# Reshaping a nanobody against a pentapeptide repeat protein

We begin with a nanobody that lies across helices and loops of its target, a pentapeptide repeat-containing protein from the Parcubacteria group.

Starting design: QVKLQQSGGGLVQPGGSLRLSCAASESISSPNVMGWYRQAPGNQRELVATITSRGNILYADSVKGRFTISRDNAKNTVYLQMNNLEPGDTAVYYCNLLDRISPYSQKSYWGQGTQVTVSS

Target: MNKKINSKNYKKRFLLSWQFKKCRLELCSFRKTKISSTKFIDCLIKETDFTDADLTDVNFRESDLEKSIFLNTNLSKAKFIGARNYLIDPNKNKITKARFSAPEALALLDFFDIIVE

Predicted starting complex, target first:
């Protein structure tokens, strides 16, 4: 089932347990919102702004996060298994116990000026 | 729009060697990650080896010491040298590129796949 959720309605959705499956969220803003524990399963989440949001325990399984912004975002325990196209700076977000999958997770190393032999 | 073209692979006896190549169709950004994954029938795709543009290399435990990943930045090409091949290495091998396309986004590209068969 495919659903589109536009940015105009996000303020009415302070729901802690919503589940979205195969939905499209494009050009949305969740700035400074609390949407912890929300599930976005196999969704298209493009160009969506999560700056300053509480995404604790959010599940992005299998979702496409192209050009979505994570800045000062609480992603503790968030799940990115099978998620793609995200770019998350671990120095600018809280990712404690977050789950990632390869290959996308390997980009996390590039935020640290380190050499691995 | 980056396209990944794979070459190499084929049938080889146990203990043999093969070399896989994967070339990007156009210049790719830095930083980026290139790598190899494989999928046997009925199994999930699994990581084999990756190499970042900064030179960080990671191997799956099952191939460490037998496989060597390398890259040629002038040709936008990643290679996988596979030595001492075992029947358990039989799979379709896929090249992957994680290319940073903006300060906030990266894009994953996959090659078409190359069959590697290790059989006597």

The binder's CDR1 and CDR2 meet target L106, D110 and V116, while its framework rests against target A102 and P103. CDR3 reaches from target P103 and E104 to the loops around K67 and L87. Numbering is sequential along each chain.

Every structure and outcome here is a model's prediction, plausible but untested by experiment. Each variant mutates the best binder so far, which we call the reference, and is compared with it.

## 1. Q106L

In CDR3, binder Q106 hydrogen-bonds to the backbone of target Y86 and leans on target L87. With leucine here, the predicted effect is positive, and this variant becomes the reference.

The leucine keeps the L87 contact and trades the Y86 bond for a backbone-to-backbone bond with target N85. Elsewhere, binder T52 gains a hydrogen bond to target D110, while some contacts with target P103 disappear. A nonpolar neighbour probably suits L87, though the wider shift may also contribute.

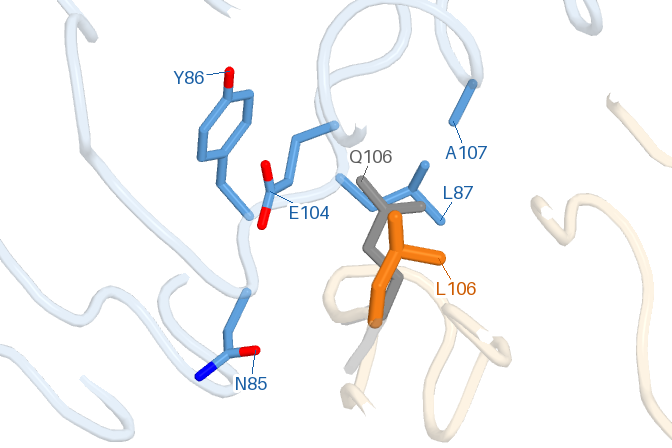
Q106L near target N85, Y86 and L87, with the old side chain gray, the new one orange and target residues blue. Here and below, any dashes link polar atoms that lie close in one sampled model; the discussion ignores those that don't recur across predictions.

## 2. P31R/S53K

Binder P31, in CDR1, touches target L87 and D110, and S53, in CDR2, hydrogen-bonds to that same aspartate. Making both basic has a negative predicted effect.

No reliable pose emerges. Positive charges look attractive beside an aspartate, but these long side chains may not fit, and we cannot separate their effects.

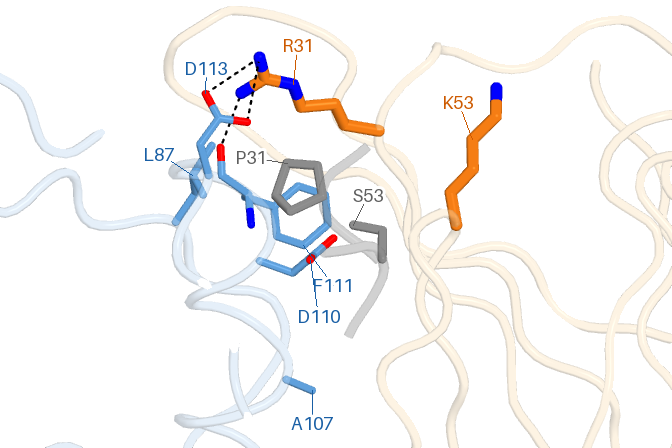
P31R/S53K beside target L87, D110 and D113.

## 3. L98I

Binder L98, in CDR3, lies against target P103 and E104. Isoleucine merely moves a branch toward the backbone, and the predicted effect is negative.

The binder's placement becomes uncertain. Since size and hydrophobicity hardly change, shape is the likely issue.

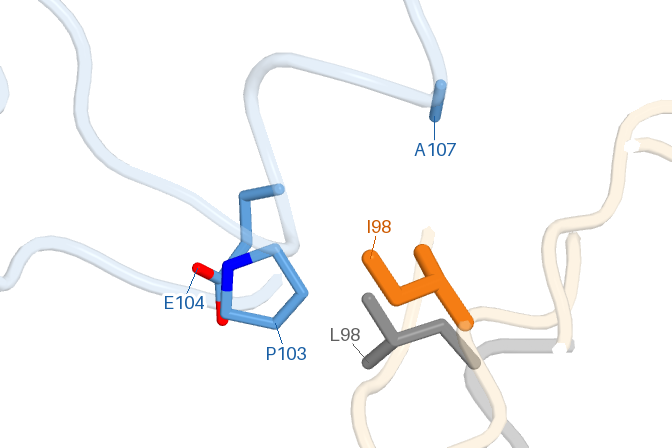
L98I with target P103, E104 and A107.

## 4. S105G

Further along CDR3, S105 touches target K67 and hydrogen-bonds to the target backbone at K67 and N85. What happens without its side chain? The predicted effect is negative.

The model cannot settle on a pose. Glycine has no hydroxyl and adds flexibility, and either change could loosen the loop's hold.

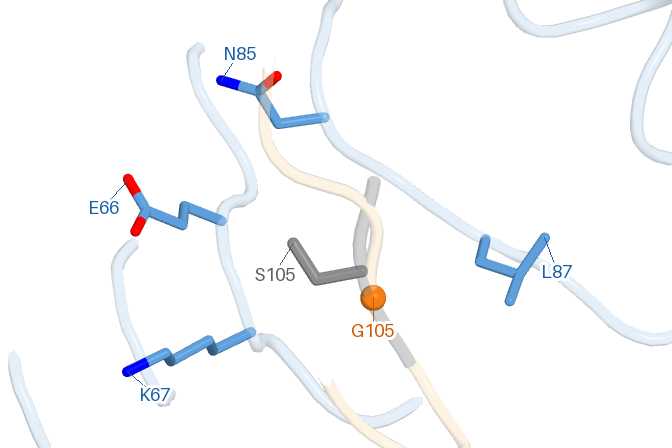
S105G alongside target K67 and N85.

## 5. R100Y

Here tyrosine replaces R100, a CDR3 residue resting on target L87. The predicted effect is strongly negative.

We have no dependable contacts to inspect. Perhaps a rigid ring cannot lie along L87 as the flexible arginine does.

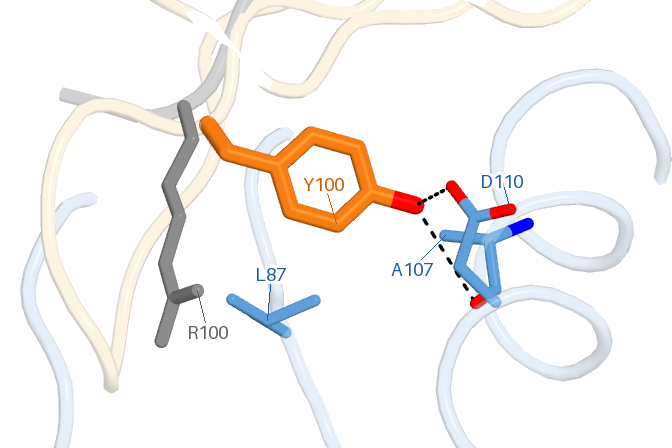
R100Y near target L87, A107 and D110.

## 6. N56G/Y104F

Binder N56, in CDR2, hydrogen-bonds to target D110 and the backbone of I114 and V116. Binder Y104, in CDR3, touches target I69 and pairs backbones with L87. Together, the mutations have a negative predicted effect.

Phenylalanine preserves the tyrosine's contacts, whereas glycine only grazes target V116. That points toward the lost asparagine bonds, although neither mutation is tested alone.

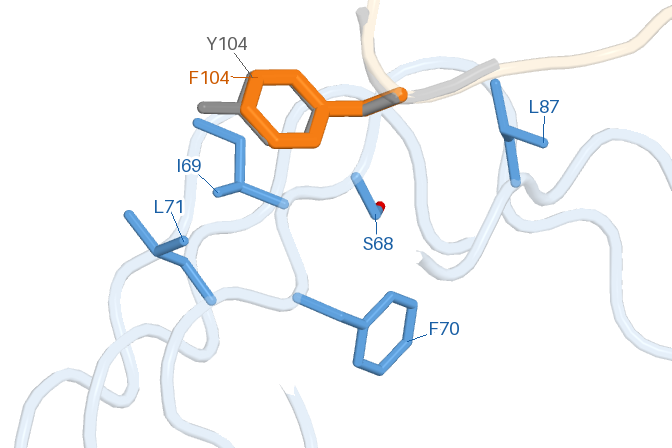
Y104F among target I69, L71 and L87.

## 7. Y104L/L106I

We return to binder Y104, beside target I69, and also change binder L106, which touches target L87 and bonds to the N85 backbone. For this pair, the predicted effect is strongly negative.

The pose is unresolved. Losing the ring or adding a branch near the backbone might disturb the main-chain bonds between CDR3 and the target.

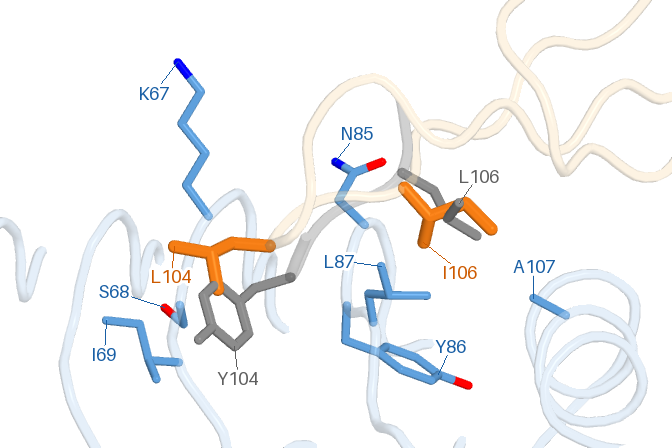
Y104L/L106I with target I69, N85 and L87.

## 8. N56E

Now binder N56, the partner of target D110, I114 and V116, changes alone. Glutamate brings a strongly negative predicted effect.

There is no trustworthy pose, but chemistry suggests a reason. A carboxylate cannot donate hydrogen bonds as the amide does, and it would put a negative charge near D110.

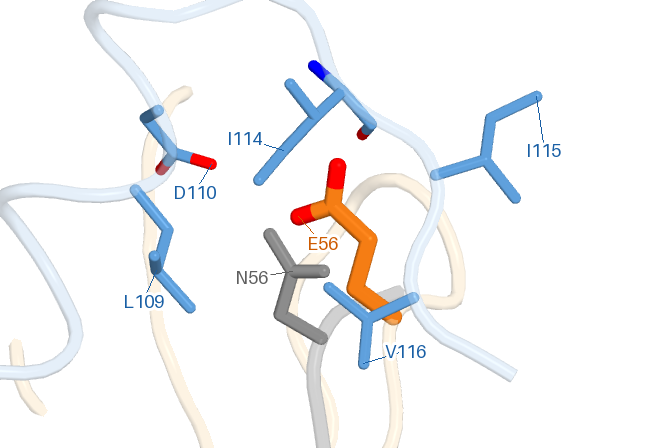
N56E beside target D110, I114 and V116.

## 9. T50I/R54L

In CDR2, T50 scarcely reaches target P103 and L106, while R54 bonds to the backbone of target D110 and forms a salt bridge with D113. The predicted effect of making both hydrophobic is positive, so we carry both forward.

Binder I50 now sits against target P103 and L106. Binder L54 gives up the salt bridge but adds contacts with target I114 and I115, and its backbone bonds to D110. Better nonpolar packing probably explains the gain, though either mutation could be responsible.

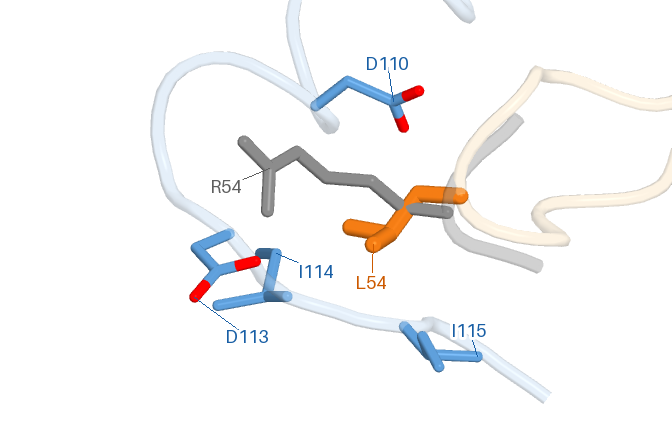
R54L with target D110, D113, I114 and I115.

## 10. T52K

Binder T52, in CDR2, touches target L106 and hydrogen-bonds to D110. When lysine takes its place, the predicted effect is strongly negative.

The model offers no convincing arrangement. Lysine may simply be too long for this spot, despite its complementary charge.

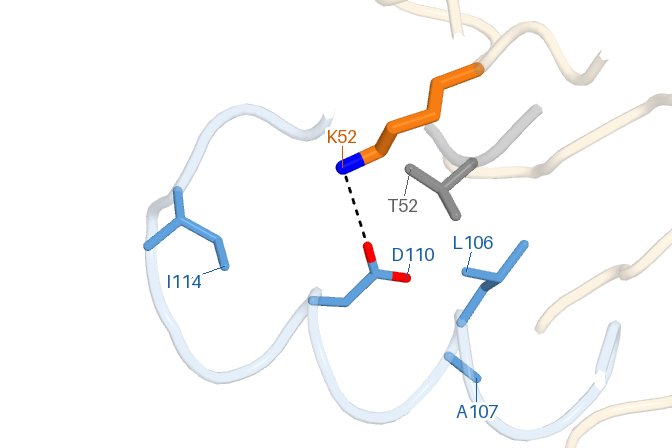
T52K near target L106 and D110.

## 11. S105L/L106M

Back in CDR3, S105 bonds to the backbone of target K67, and binder L106 lies against target N85 and L87. This variant's predicted effect is strongly negative.

Its contacts cannot be assigned reliably. Like glycine earlier, leucine removes the serine hydroxyl, which may matter, but methionine could share the blame.

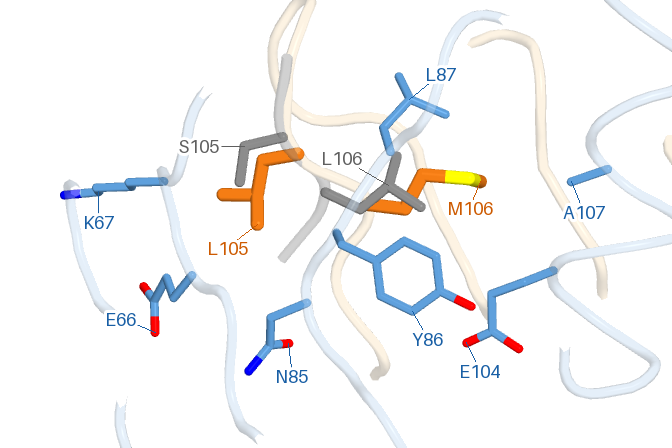
S105L/L106M beside target K67, N85 and L87.

## 12. K107R

Binder K107, in CDR3, forms a salt bridge with target E66. With arginine, the predicted effect is about neutral, and the reference keeps its lysine.

The bridge survives, but arginine also lies near the positive charge of target K67, which may offset any benefit.

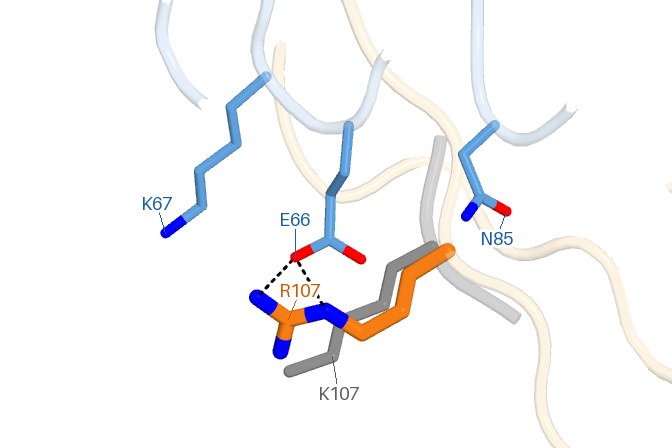
K107R with target E66 and K67.

## 13. S102L

Binder S102, also in CDR3, only brushes target L87. Enlarging it to leucine gives a negative predicted effect.

The leucine reaches target K67. The contacts don't explain the decline, but they remind us that a new contact need not help.

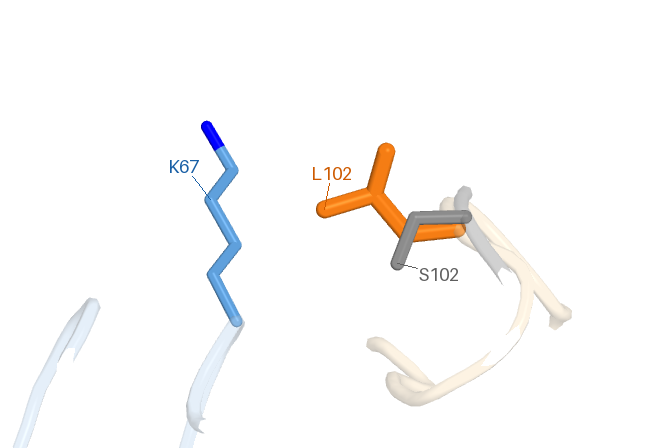
S102L next to target K67.

## 14. I50V/T52I

Binder I50 covers target P103 and L106, and binder T52 hydrogen-bonds to target D110. Changing both has a strongly negative predicted effect.

Valine loses P103, while the new isoleucine touches target L106 and L109 but makes no bond to D110. Either loss could account for the result.

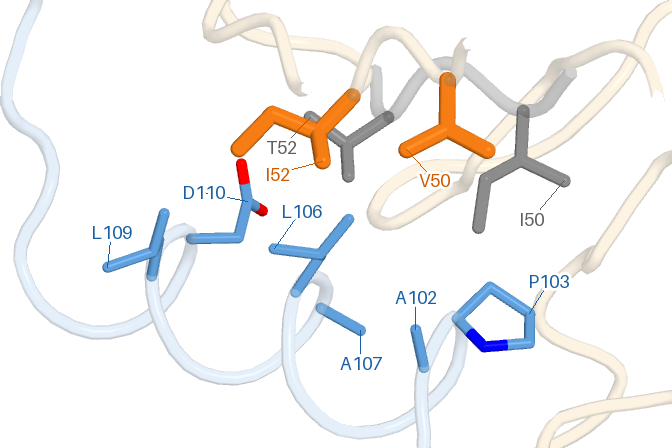
I50V/T52I among target P103, L106, L109 and D110.

## 15. T52K/L58I

Lysine again replaces binder T52 beside target D110, now with a mutation at L58, a CDR2 residue that skims target A102 and L106. Once more, the predicted effect is strongly negative.

The pose remains doubtful. T52K alone is enough for such a drop, so we learn only that L58I does not rescue it.

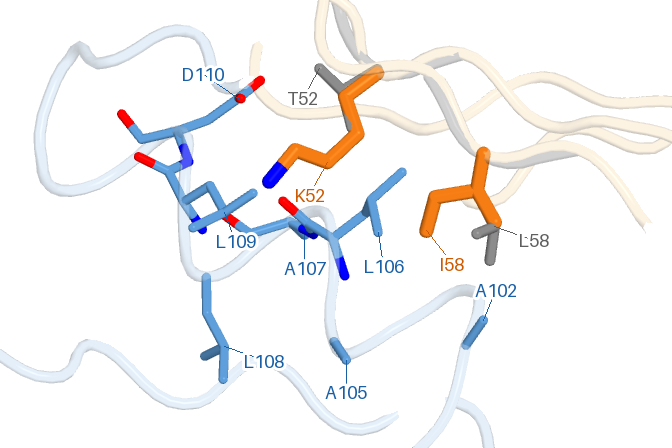
T52K/L58I laid onto the earlier design's pose, near target A102, L106 and D110.

## 16. T52S

Serine removes just a methyl group from binder T52, which sits against target L106 and D110. The predicted effect is strongly positive, and this variant becomes the reference.

Serine keeps the D110 hydrogen bond and the contact with target L106, while binder V33 gains contacts with target P103, L106 and A107. Plausibly, the smaller side chain lets the helix settle closer without sacrificing the hydroxyl, something neither lysine nor isoleucine offers.

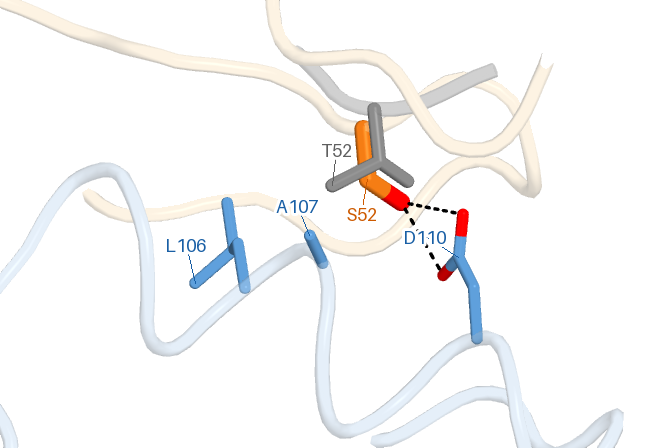
T52S with target L106, A107 and D110.

## What this target wants

The best design carries T50I/T52S/R54L/Q106L. Relative to the start, the predicted effect is strongly positive, and the interface is modelled with confidence.

Final design: QVKLQQSGGGLVQPGGSLRLSCAASESISSPNVMGWYRQAPGNQRELVAIISSLGNILYADSVKGRFTISRDNAKNTVYLQMNNLEPGDTAVYYCNLLDRISPYSLKSYWGQGTQVTVSS

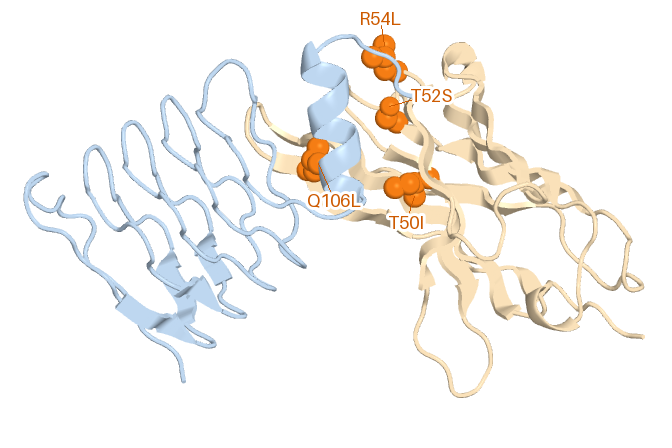
The final complex, with the target pale blue, the binder pale orange and side chains that differ from the start as orange spheres.

The predictions favor compact polar side chains around target D110, supplied by binder S52, S53 and N56. On either side they favor hydrophobic ones, introduced as a pair: binder I50 against target P103 and L106, and binder L54 against target I114 and I115.

In CDR3, they favor leucine at 98 and 106, arginine over tyrosine at 100, serine at 102 and 105, and probably an aromatic ring at 104. This loop relies partly on hydrogen bonds to the target backbone at K67, N85 and L87.

They argue against long charged side chains at binder positions 52 and 56, and against losing the hydroxyl at 52 or 105. Around target D110, a close fit with intact hydrogen bonds appears to count for more than an opposite charge.